The target is a bacterial peptidase A9 domain-containing protein.

Target sequence (residues named without a prefix): MSKYNPLWQHLQNNKTDLITLSFDEIKDILGFPIDHSFLNYKKETRIYGYEVKKIFLKEKKIVFVKYEG

Starting antibody Fv (heavy chain H: and light chain L:, each numbered sequentially): VH: EVKLVESGGGLVQPGGSLSLSCAASGFTFSDYDMTWVRQPPGKALEWLALIRSEAQGGTTEYSASVKGRFTISRDNSQSILYLQMNALRAEDSATYYCTRLSIDDDARVYWGQGTTLTVSS VL: DIQMTQSPASLSVSVGETVTITCRATKNVSYNLAWYQQKQGRSPQLLVYAADDLVDGVPSRFSGSGSGTQFSLRINSLQSEDFGNYYCQHDYDDRFTFGGGTKLEIK

This is the structural model for those sequences.
């Protein structure tokens, strides 16, 4: 289990088709802010039924969508 | 444009010390994780150290080969990354690169041109 | 801890051929595997991250594959600018271990 598991569980529990989370919301869920390692672990979301659609650095948010394989 | 420029390399005797610096421009330095990587002449790349962004508290990680001898640090107000190297050995002779890791979808890793350290008696 | 074994150490091939370089990790690193290209006298350049995602601007003749402990980089229809050194690197658990490299030479 990676350090991002709490975020992945949050996505899975949400169950909606599209989930947008701010960097601050992600920090609250994880207990730490995202960094470089997010890009390296992001494919783990697929196990939880989601994938990263886009990271908006200026707007400080991430959009997740359901992963269809 | 993102630019990284290493400096401070040179000739040092075994057991000596040297500080490298990496001047960063073209991005908000404090937002990014940074690393040092070295490459001995004709040999493979070797990661040395990581320092995390200000948001992550500037925490550090080291490879086993340099832990206890090298110290990575950053000055976010001047946008400079540092590597303090102590107890230098012949095997530390290499070109040293600083890198900036990405946190967005472009996934790029930015590298400087390198600065060369030679440790010899 | 996690070691990366890269093979082959060198290849001598002609323009237009297809090559495959492999990388094995001593522990499961999930998809946390990158491939770098380094041309003579230059800094390394990231080609592939997360096992199979191409960096923008990298030609589509490059492709990565694998997960867990075994990974490959394939270069189809090799071009003259592709000769140089290639490195895999895991970045699992905030460690950044590189493989030993593969030297790709023109035949």
């Amino acid at each position: 289990m990676s350090k991002y598991n709490p975020l992945w569980q949050h996505l899975q529990n949400n169950k909606t088709d599209l989930i947008t989370l701010s960097f601050d919301e992600i920090k609250d869920i994880l207990g730490f802010p995202i960094d470089h390692s997010f890009l390296n672990y992001k494919k783990e979301t697929r196990i939880y039924g989601y994938e990263v659609k886009k990271i908006f650095l200026k707007e400080k948010k991430i959009v997740f969508v359901k992963y269809e394989g | 444009e993102v630019k990284l420029v290493e400096s401070g390399g040179g000739l040092v005797q075994p057991g000596g010390s040297l500080s490298l610096s990496c001047a960063a421009s073209g991005f908000t330095f404090s937002d990014y994780d940074m690393t040092w990587v070295r490459q001995p002449p004709g040999k493979a790349l070797e990661w040395l150290a990581l320092i995390r962004s200000e948001a992550q508290g500037g925490t550090t990680e080291y490879s086993a080969s340099v832990k206890g001898r090298f110290t990575i640090s950053r000055d976010n107000s001047q946008s400079i990354l540092y590597l303090q190297m102590n107890a230098l050995r012949a095997e530390d002779s290499a070109t040293y690169y600083c890198t900036r890791l990405s946190i967005d979808d472009d996934a790029r890793v930015y590298w400087g041109q390198g600065t060369t350290l030679t440790v010899s008696s | 801890d996690i070691q990366m074994t890269q093979s082959p150490a060198s290849l001598s091939v002609s323009v237009g051929e297809t090559v495959t370089i492999t990388c094995r990790a001593t522990k499961n690193v999930s998809y946390n595997l990158a491939w770098y290209q380094q041309k003579q006298g230059r800094s390394p350049q990231l080609l592939v991250y997360a096992a199979d995602d191409l960096v923008d601007g990298v030609p589509s003749r490059f492709s990565g594959s694998g997960s867990g402990t075994q990974f490959s980089l394939r270069i189809n229809s090799l071009q003259s600018e592709d000769f140089g050194n290639y490195y895999c690197q895991h970045d699992y658990d905030d460690r950044f271990t590189f493989g030993g490299g593969t030297k790709l030479e023109i035949k």

Every structure and binding outcome here is a computed prediction, and nothing has been measured.

## Variant 1: H:Y32F and L:Y31N

H:Tyr32 in CDR-H1 grazes Leu57, and L:Tyr31 in CDR-L1 rests on Lys43. With both replaced, the modelled interface improves, making this the best design so far. H:Phe32 packs on Leu57, while L:Asn31 hydrogen-bonds to the Asn40 backbone. Either could explain the gain.

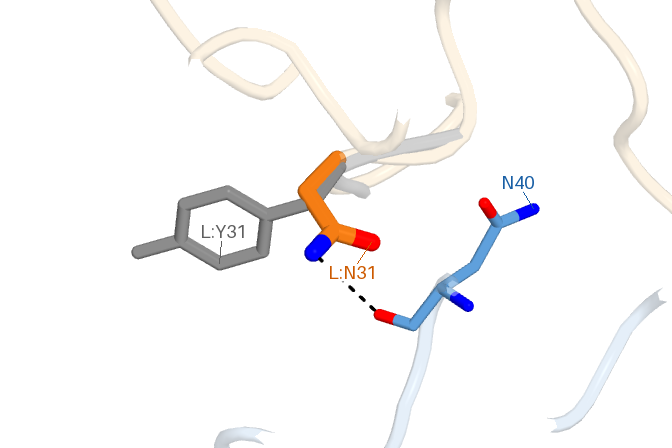
L:Y31N beside Asn40, with the old binder overlaid on the new pose, the old side chain gray, the new one orange and target residues blue. These views use one predicted model apiece and draw its polar contacts as dashes; the text follows the consensus of the predictions, so the two can differ.

## Variant 2: H:F32H

The newly installed H:Phe32 lies against Leu57. Histidine is predicted to be tolerated but offers no gain, so phenylalanine stays. The more polar ring still covers Leu57, which may be enough, although H:Asp105 loses its salt bridge with Lys54.

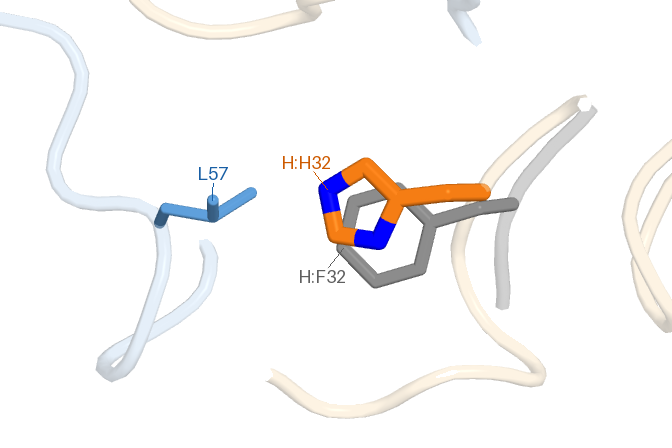
H:F32H next to Leu57.

## Variant 3: H:D31E

H:Asp31 forms a salt bridge with Lys60. Predicted affinity hardly moves, and aspartate is retained. Glutamate makes the same bridge, suggesting that the flexible lysine accommodates either length of acid.

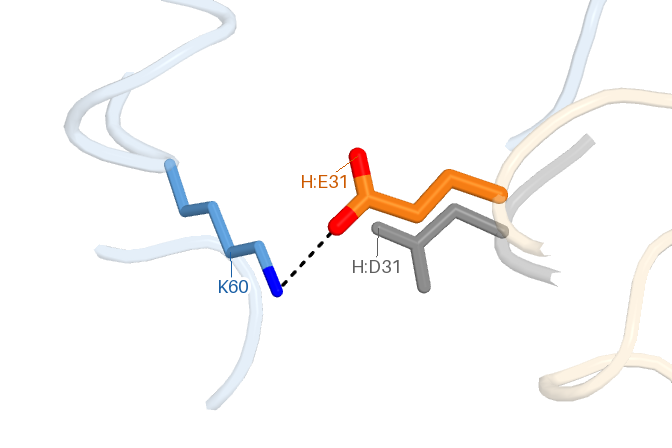
H:D31E with Lys60.

## Variant 4: L:Y49H

The framework residue L:Tyr49 packs on Leu39 and hydrogen-bonds to Lys42. The substitution is computed to be neutral and is not kept. Histidine only brushes Leu39 and Asn40, so the tyrosine's contacts appear dispensable.

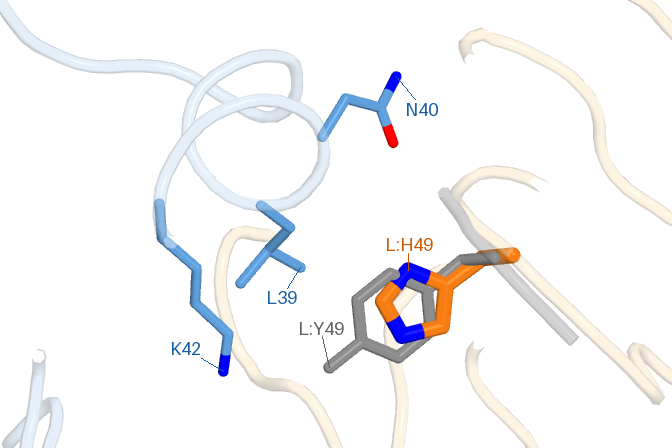
L:Y49H near Leu39, Asn40 and Lys42.

## Variant 5: L:N32Y

L:Asn32 sits against Asn40 and hydrogen-bonds to both it and Tyr41. Here predicted affinity decreases. Tyrosine packs on both residues and still bonds to Tyr41, but its bond to Asn40 is missing, and L:Asn31 and L:Ala50 also lose their Asn40 contacts. The ring probably crowds this polar cluster.

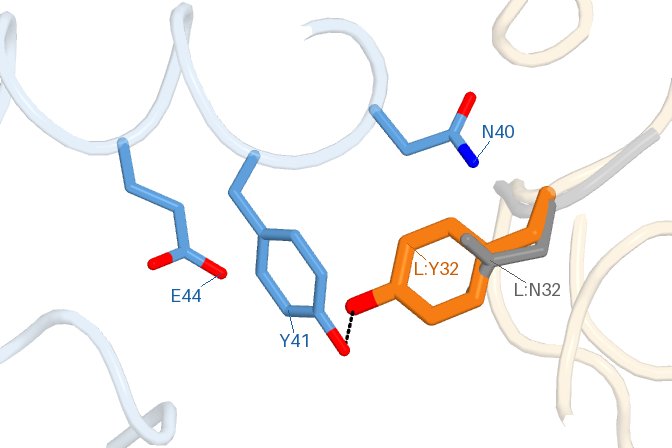
L:N32Y among Asn40, Tyr41 and Glu44.

## Variant 6: L:D91Y and L:D94I

In CDR-L3, L:Asp91 hydrogen-bonds to Asn40, while L:Asp94 bonds to His36 and lies near the like-charged Asp35. The pair is predicted to be severely damaging, and no reliable bound structure emerges. Losing these polar anchors plausibly outweighs any relief of charge repulsion, though the two effects cannot be separated.

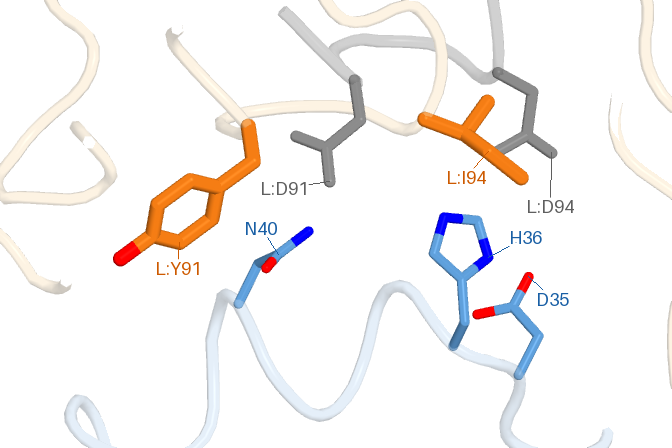
L:D91Y and L:D94I with Asp35, His36 and Asn40.

## Variant 7: H:L101Y

H:Leu101 in CDR-H3 packs against His36. With tyrosine there, the modelled interface deteriorates. His36 is still contacted, but H:Asp105 loses its hydrogen bond to the Ile55 backbone, perhaps because the larger side chain nudges the loop.

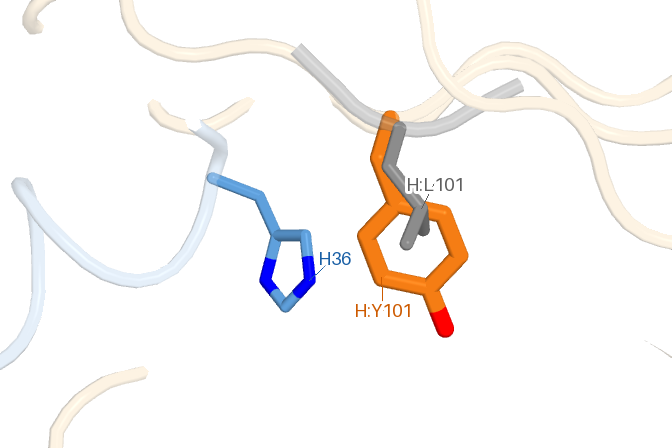
H:L101Y against His36.

## Variant 8: H:S102Q and L:F96N

H:Ser102 lightly contacts His36 and Leu39, and L:Phe96 packs on His36. Predicted affinity decreases sharply, and the complex cannot be modelled with confidence. Glutamine may be too large for its space, asparagine may leave His36 uncovered, or both.

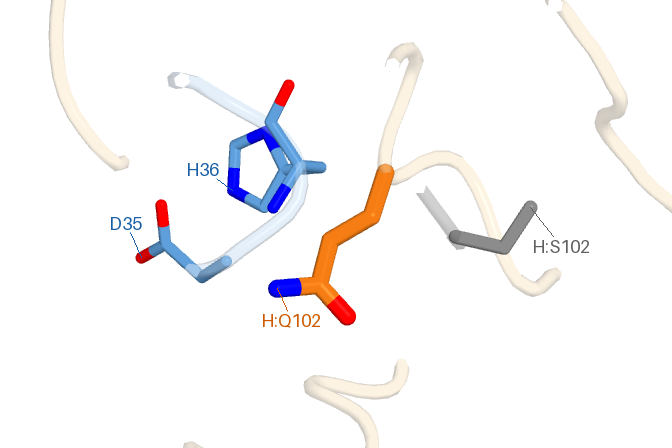
H:S102Q near Asp35 and His36, overlaid on the earlier design's pose.

## Variant 9: H:Q56T

H:Gln56 in CDR-H2 rests on Pro33 and hydrogen-bonds to its backbone. Threonine is predicted to be advantageous and joins the best design so far. It keeps the packing but drops the bond, so the contacts do not explain the gain. A shorter side chain may simply cost less to immobilize.

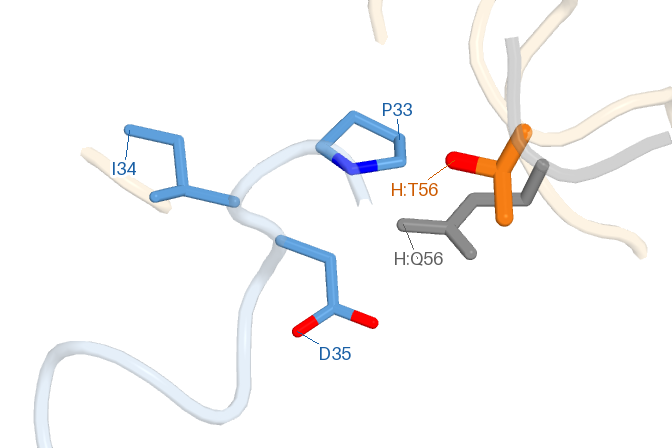
H:Q56T beside Pro33, Ile34 and Asp35.

## Variant 10: H:F32S and L:Y49L

H:Phe32 covers Leu57, and L:Tyr49 contacts Leu39 and Lys42. This combination is computed to be unfavorable. L:Leu49 holds on to Leu39 only, while H:Ser32 makes no stable contact. H:Asp104 also leaves Leu57, and H:Asp105 swaps Lys54 for Lys42. Since L:Y49H was tolerated, uncovering Leu57 is the likelier cause.

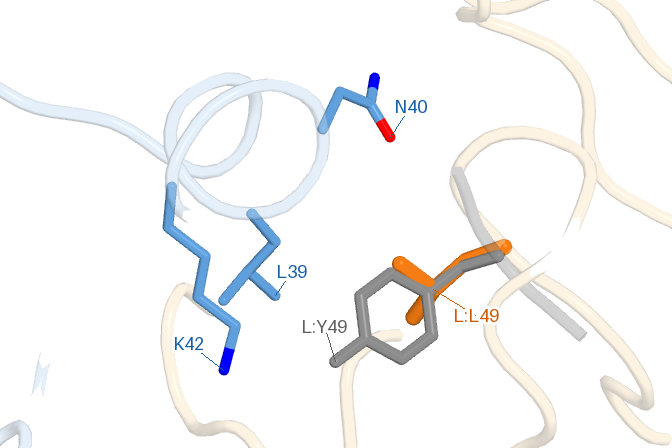
L:Y49L near Leu39, Asn40 and Lys42.

## Variant 11: L:Y49F and L:F96Y

One hydroxyl is removed from L:Tyr49, which bonds to Lys42, and another is added to L:Phe96, which packs on His36. The modelled interface deteriorates markedly. L:Phe49 remains on Leu39, but L:Tyr96 disengages and L:Asp94 loses its His36 bond. I suspect the added hydroxyl, because variant 4 gave up the Lys42 bond harmlessly.

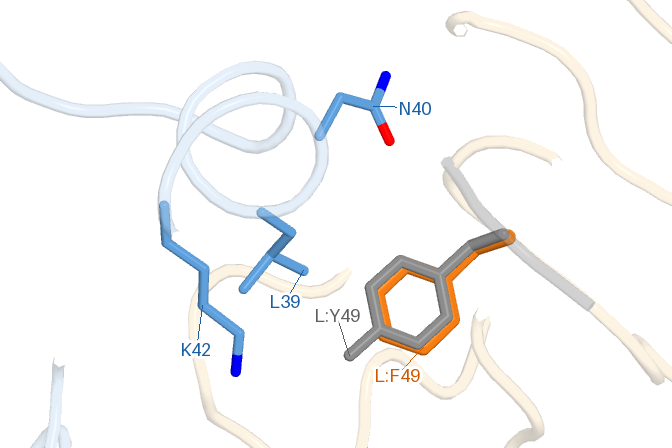
L:Y49F with Leu39, Asn40 and Lys42.

## Variant 12: L:N31H and L:N32T

L:Asn31 bonds to the Asn40 backbone, and L:Asn32 to Asn40 and Tyr41. Replacing both is predicted to be damaging. Histidine just skims Asn40, while threonine packs on Asn40 and Tyr41 without bonding. A new salt bridge from L:Asp52 to Lys43 apparently cannot make up for the lost amide hydrogen bonds.

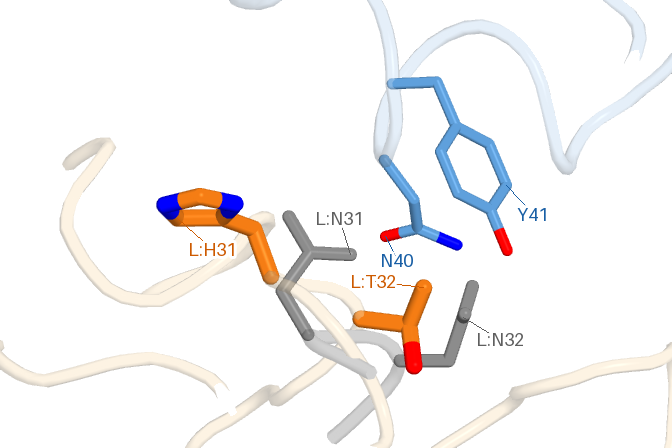
L:N31H and L:N32T beside Asn40 and Tyr41.

## Variant 13: L:D53V and L:D91Y

L:Asp53 in CDR-L2 packs and forms a salt bridge with Lys43, and L:Asp91 bonds to Asn40. Predicted affinity decreases steeply, leaving no trustworthy pose. L:D91Y is shared with variant 6 and is therefore suspect, but it is never tested alone, and valine also removes the charge facing Lys43.

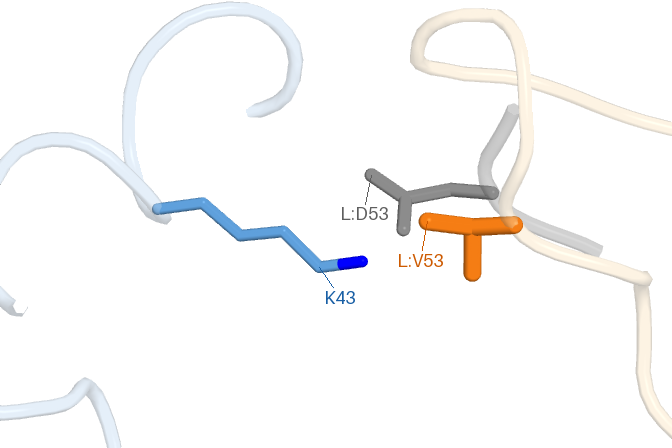
L:D53V near Lys43, overlaid on the earlier design's pose.

## Variant 14: L:D52T

L:Asp52 makes only glancing contact with Lys43. The modelled interface holds about level, and the substitution is not adopted. Threonine has no lasting target contact, which probably matters little because neighboring L:Asp53 already pairs with the lysine.

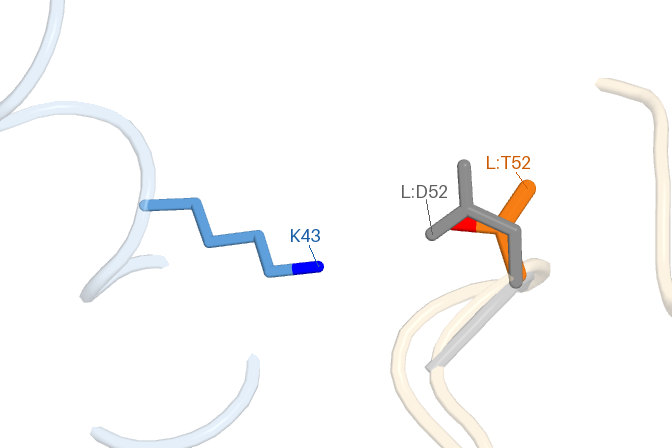
L:D52T with Lys43.

## Variant 15: H:S102N and H:D104Q

H:Ser102 brushes His36 and Leu39, while H:Asp104 lies on Leu57. Together the substitutions are computed to be strongly unfavorable. Both new residues keep those contacts, H:Ile103 reaches Phe23, and H:Asp105 loses its Lys54 salt bridge. That bridge was expendable in variant 2, so the contacts leave this large drop unexplained.

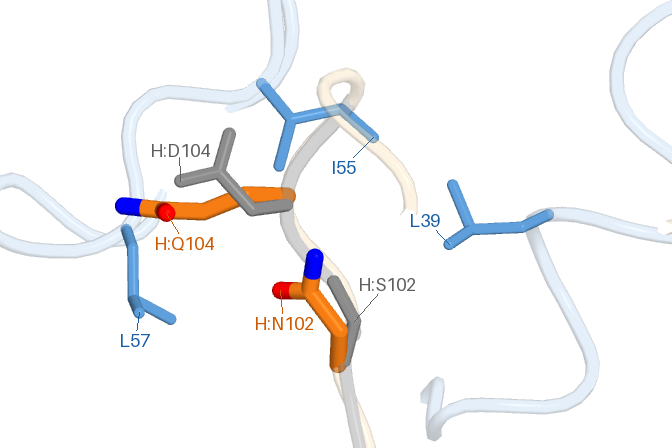
H:S102N and H:D104Q near Leu39, Ile55 and Leu57.

## Variant 16: H:F32L and L:D93Q

H:Phe32 packs on Leu57, whereas L:Asp93 has no persistent target contact. Predicted affinity increases, and both substitutions enter the best design so far. H:Leu32 stays on Leu57, H:Ile103 trades Ile34 for Phe23, and L:Gln93 still makes no steady contact. Better hydrophobic fit could be responsible, as could removing a charge from the acidic CDR-L3.

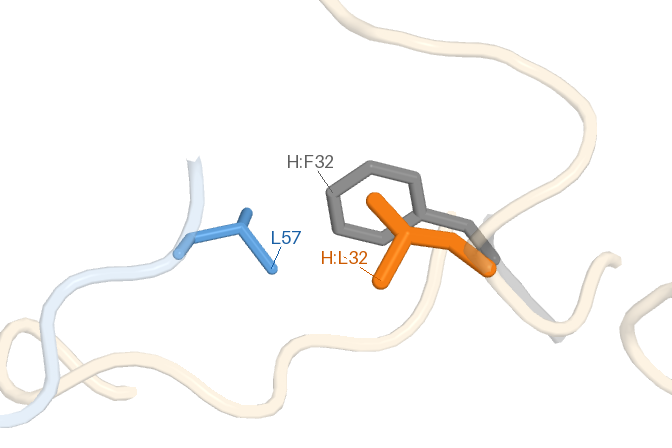
H:F32L against Leu57.

## Variant 17: H:A107G

H:Ala107 in CDR-H3 only just reaches Leu39. Removing its methyl group is predicted to be highly damaging. Glycine loses that contact and the pose shifts, with H:Asp105 leaving Ile55 and L:Asn31 losing its Asn40 backbone bond. Alanine may be holding the loop in a shape that flexible glycine cannot maintain.

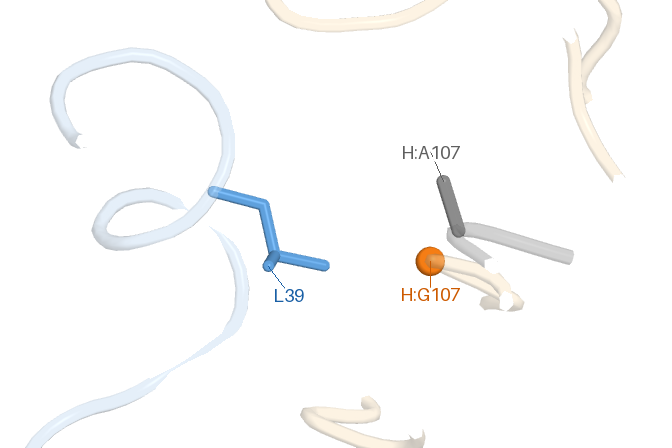
H:A107G near Leu39.

## Variant 18: L:F96H

L:Phe96 again starts out packed on His36. With histidine in its place, the modelled interface deteriorates. The new ring scarcely meets His36, and H:Asp105 abandons Lys54 and Ile55 for Lys42. Consistent with variants 8 and 11, this position seems to prefer a nonpolar ring.

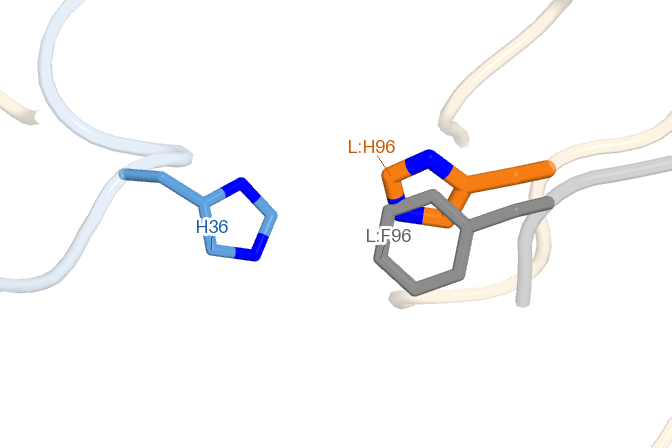
L:F96H beside His36.

## What this target wants

The best design overall is variant 16, carrying H:Y32L, H:Q56T, L:Y31N and L:D93Q. Its interface is confidently modelled, and its predicted binding is far better than that of the starting design.

Final sequence: VH: EVKLVESGGGLVQPGGSLSLSCAASGFTFSDLDMTWVRQPPGKALEWLALIRSEATGGTTEYSASVKGRFTISRDNSQSILYLQMNALRAEDSATYYCTRLSIDDDARVYWGQGTTLTVSS VL: DIQMTQSPASLSVSVGETVTITCRATKNVSNNLAWYQQKQGRSPQLLVYAADDLVDGVPSRFSGSGSGTQFSLRINSLQSEDFGNYYCQHDYQDRFTFGGGTKLEIK

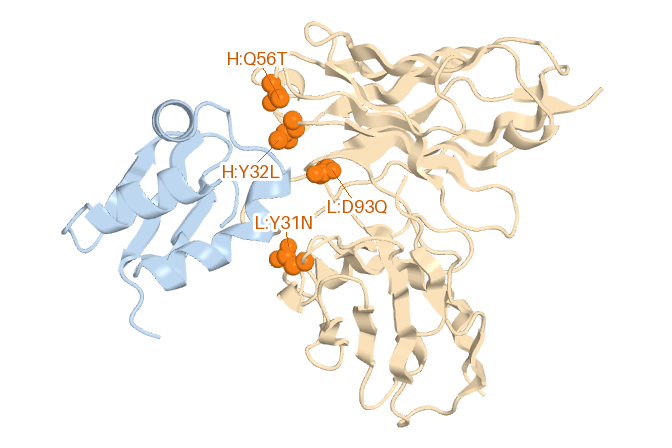
The final complex, with the target pale blue, the binder pale orange and side chains that differ from the start as orange spheres.

On the helical face, the predictions favor nonpolar packing against His36 from H:Leu101 and L:Phe96, with a hydrogen bond from L:Asp94. Asn40 and Tyr41 suit compact hydrogen-bonding residues: L:Asn31 and L:Asn32, supported by L:Asp91.

The loop residues favor close packing, with H:Leu32 and H:Ile103 on Leu57 and H:Thr56 on Pro33. Acids meet the surrounding lysines: H:Asp31 (or glutamate) at Lys60, L:Asp53 at Lys43 and H:Asp105 at Lys54. H:Asp105 also bonds to the Ile55 backbone, a contact lost in several variants with lower predicted affinity. L:Tyr49 and L:Asp52 allow some latitude.

The models argue against tyrosine at L:32 or H:101, polar replacements for L:Phe96, and glycine at H:107. On the weaker evidence of paired substitutions, they also discourage tyrosine at L:91, serine at H:32 and anything larger than serine at H:102.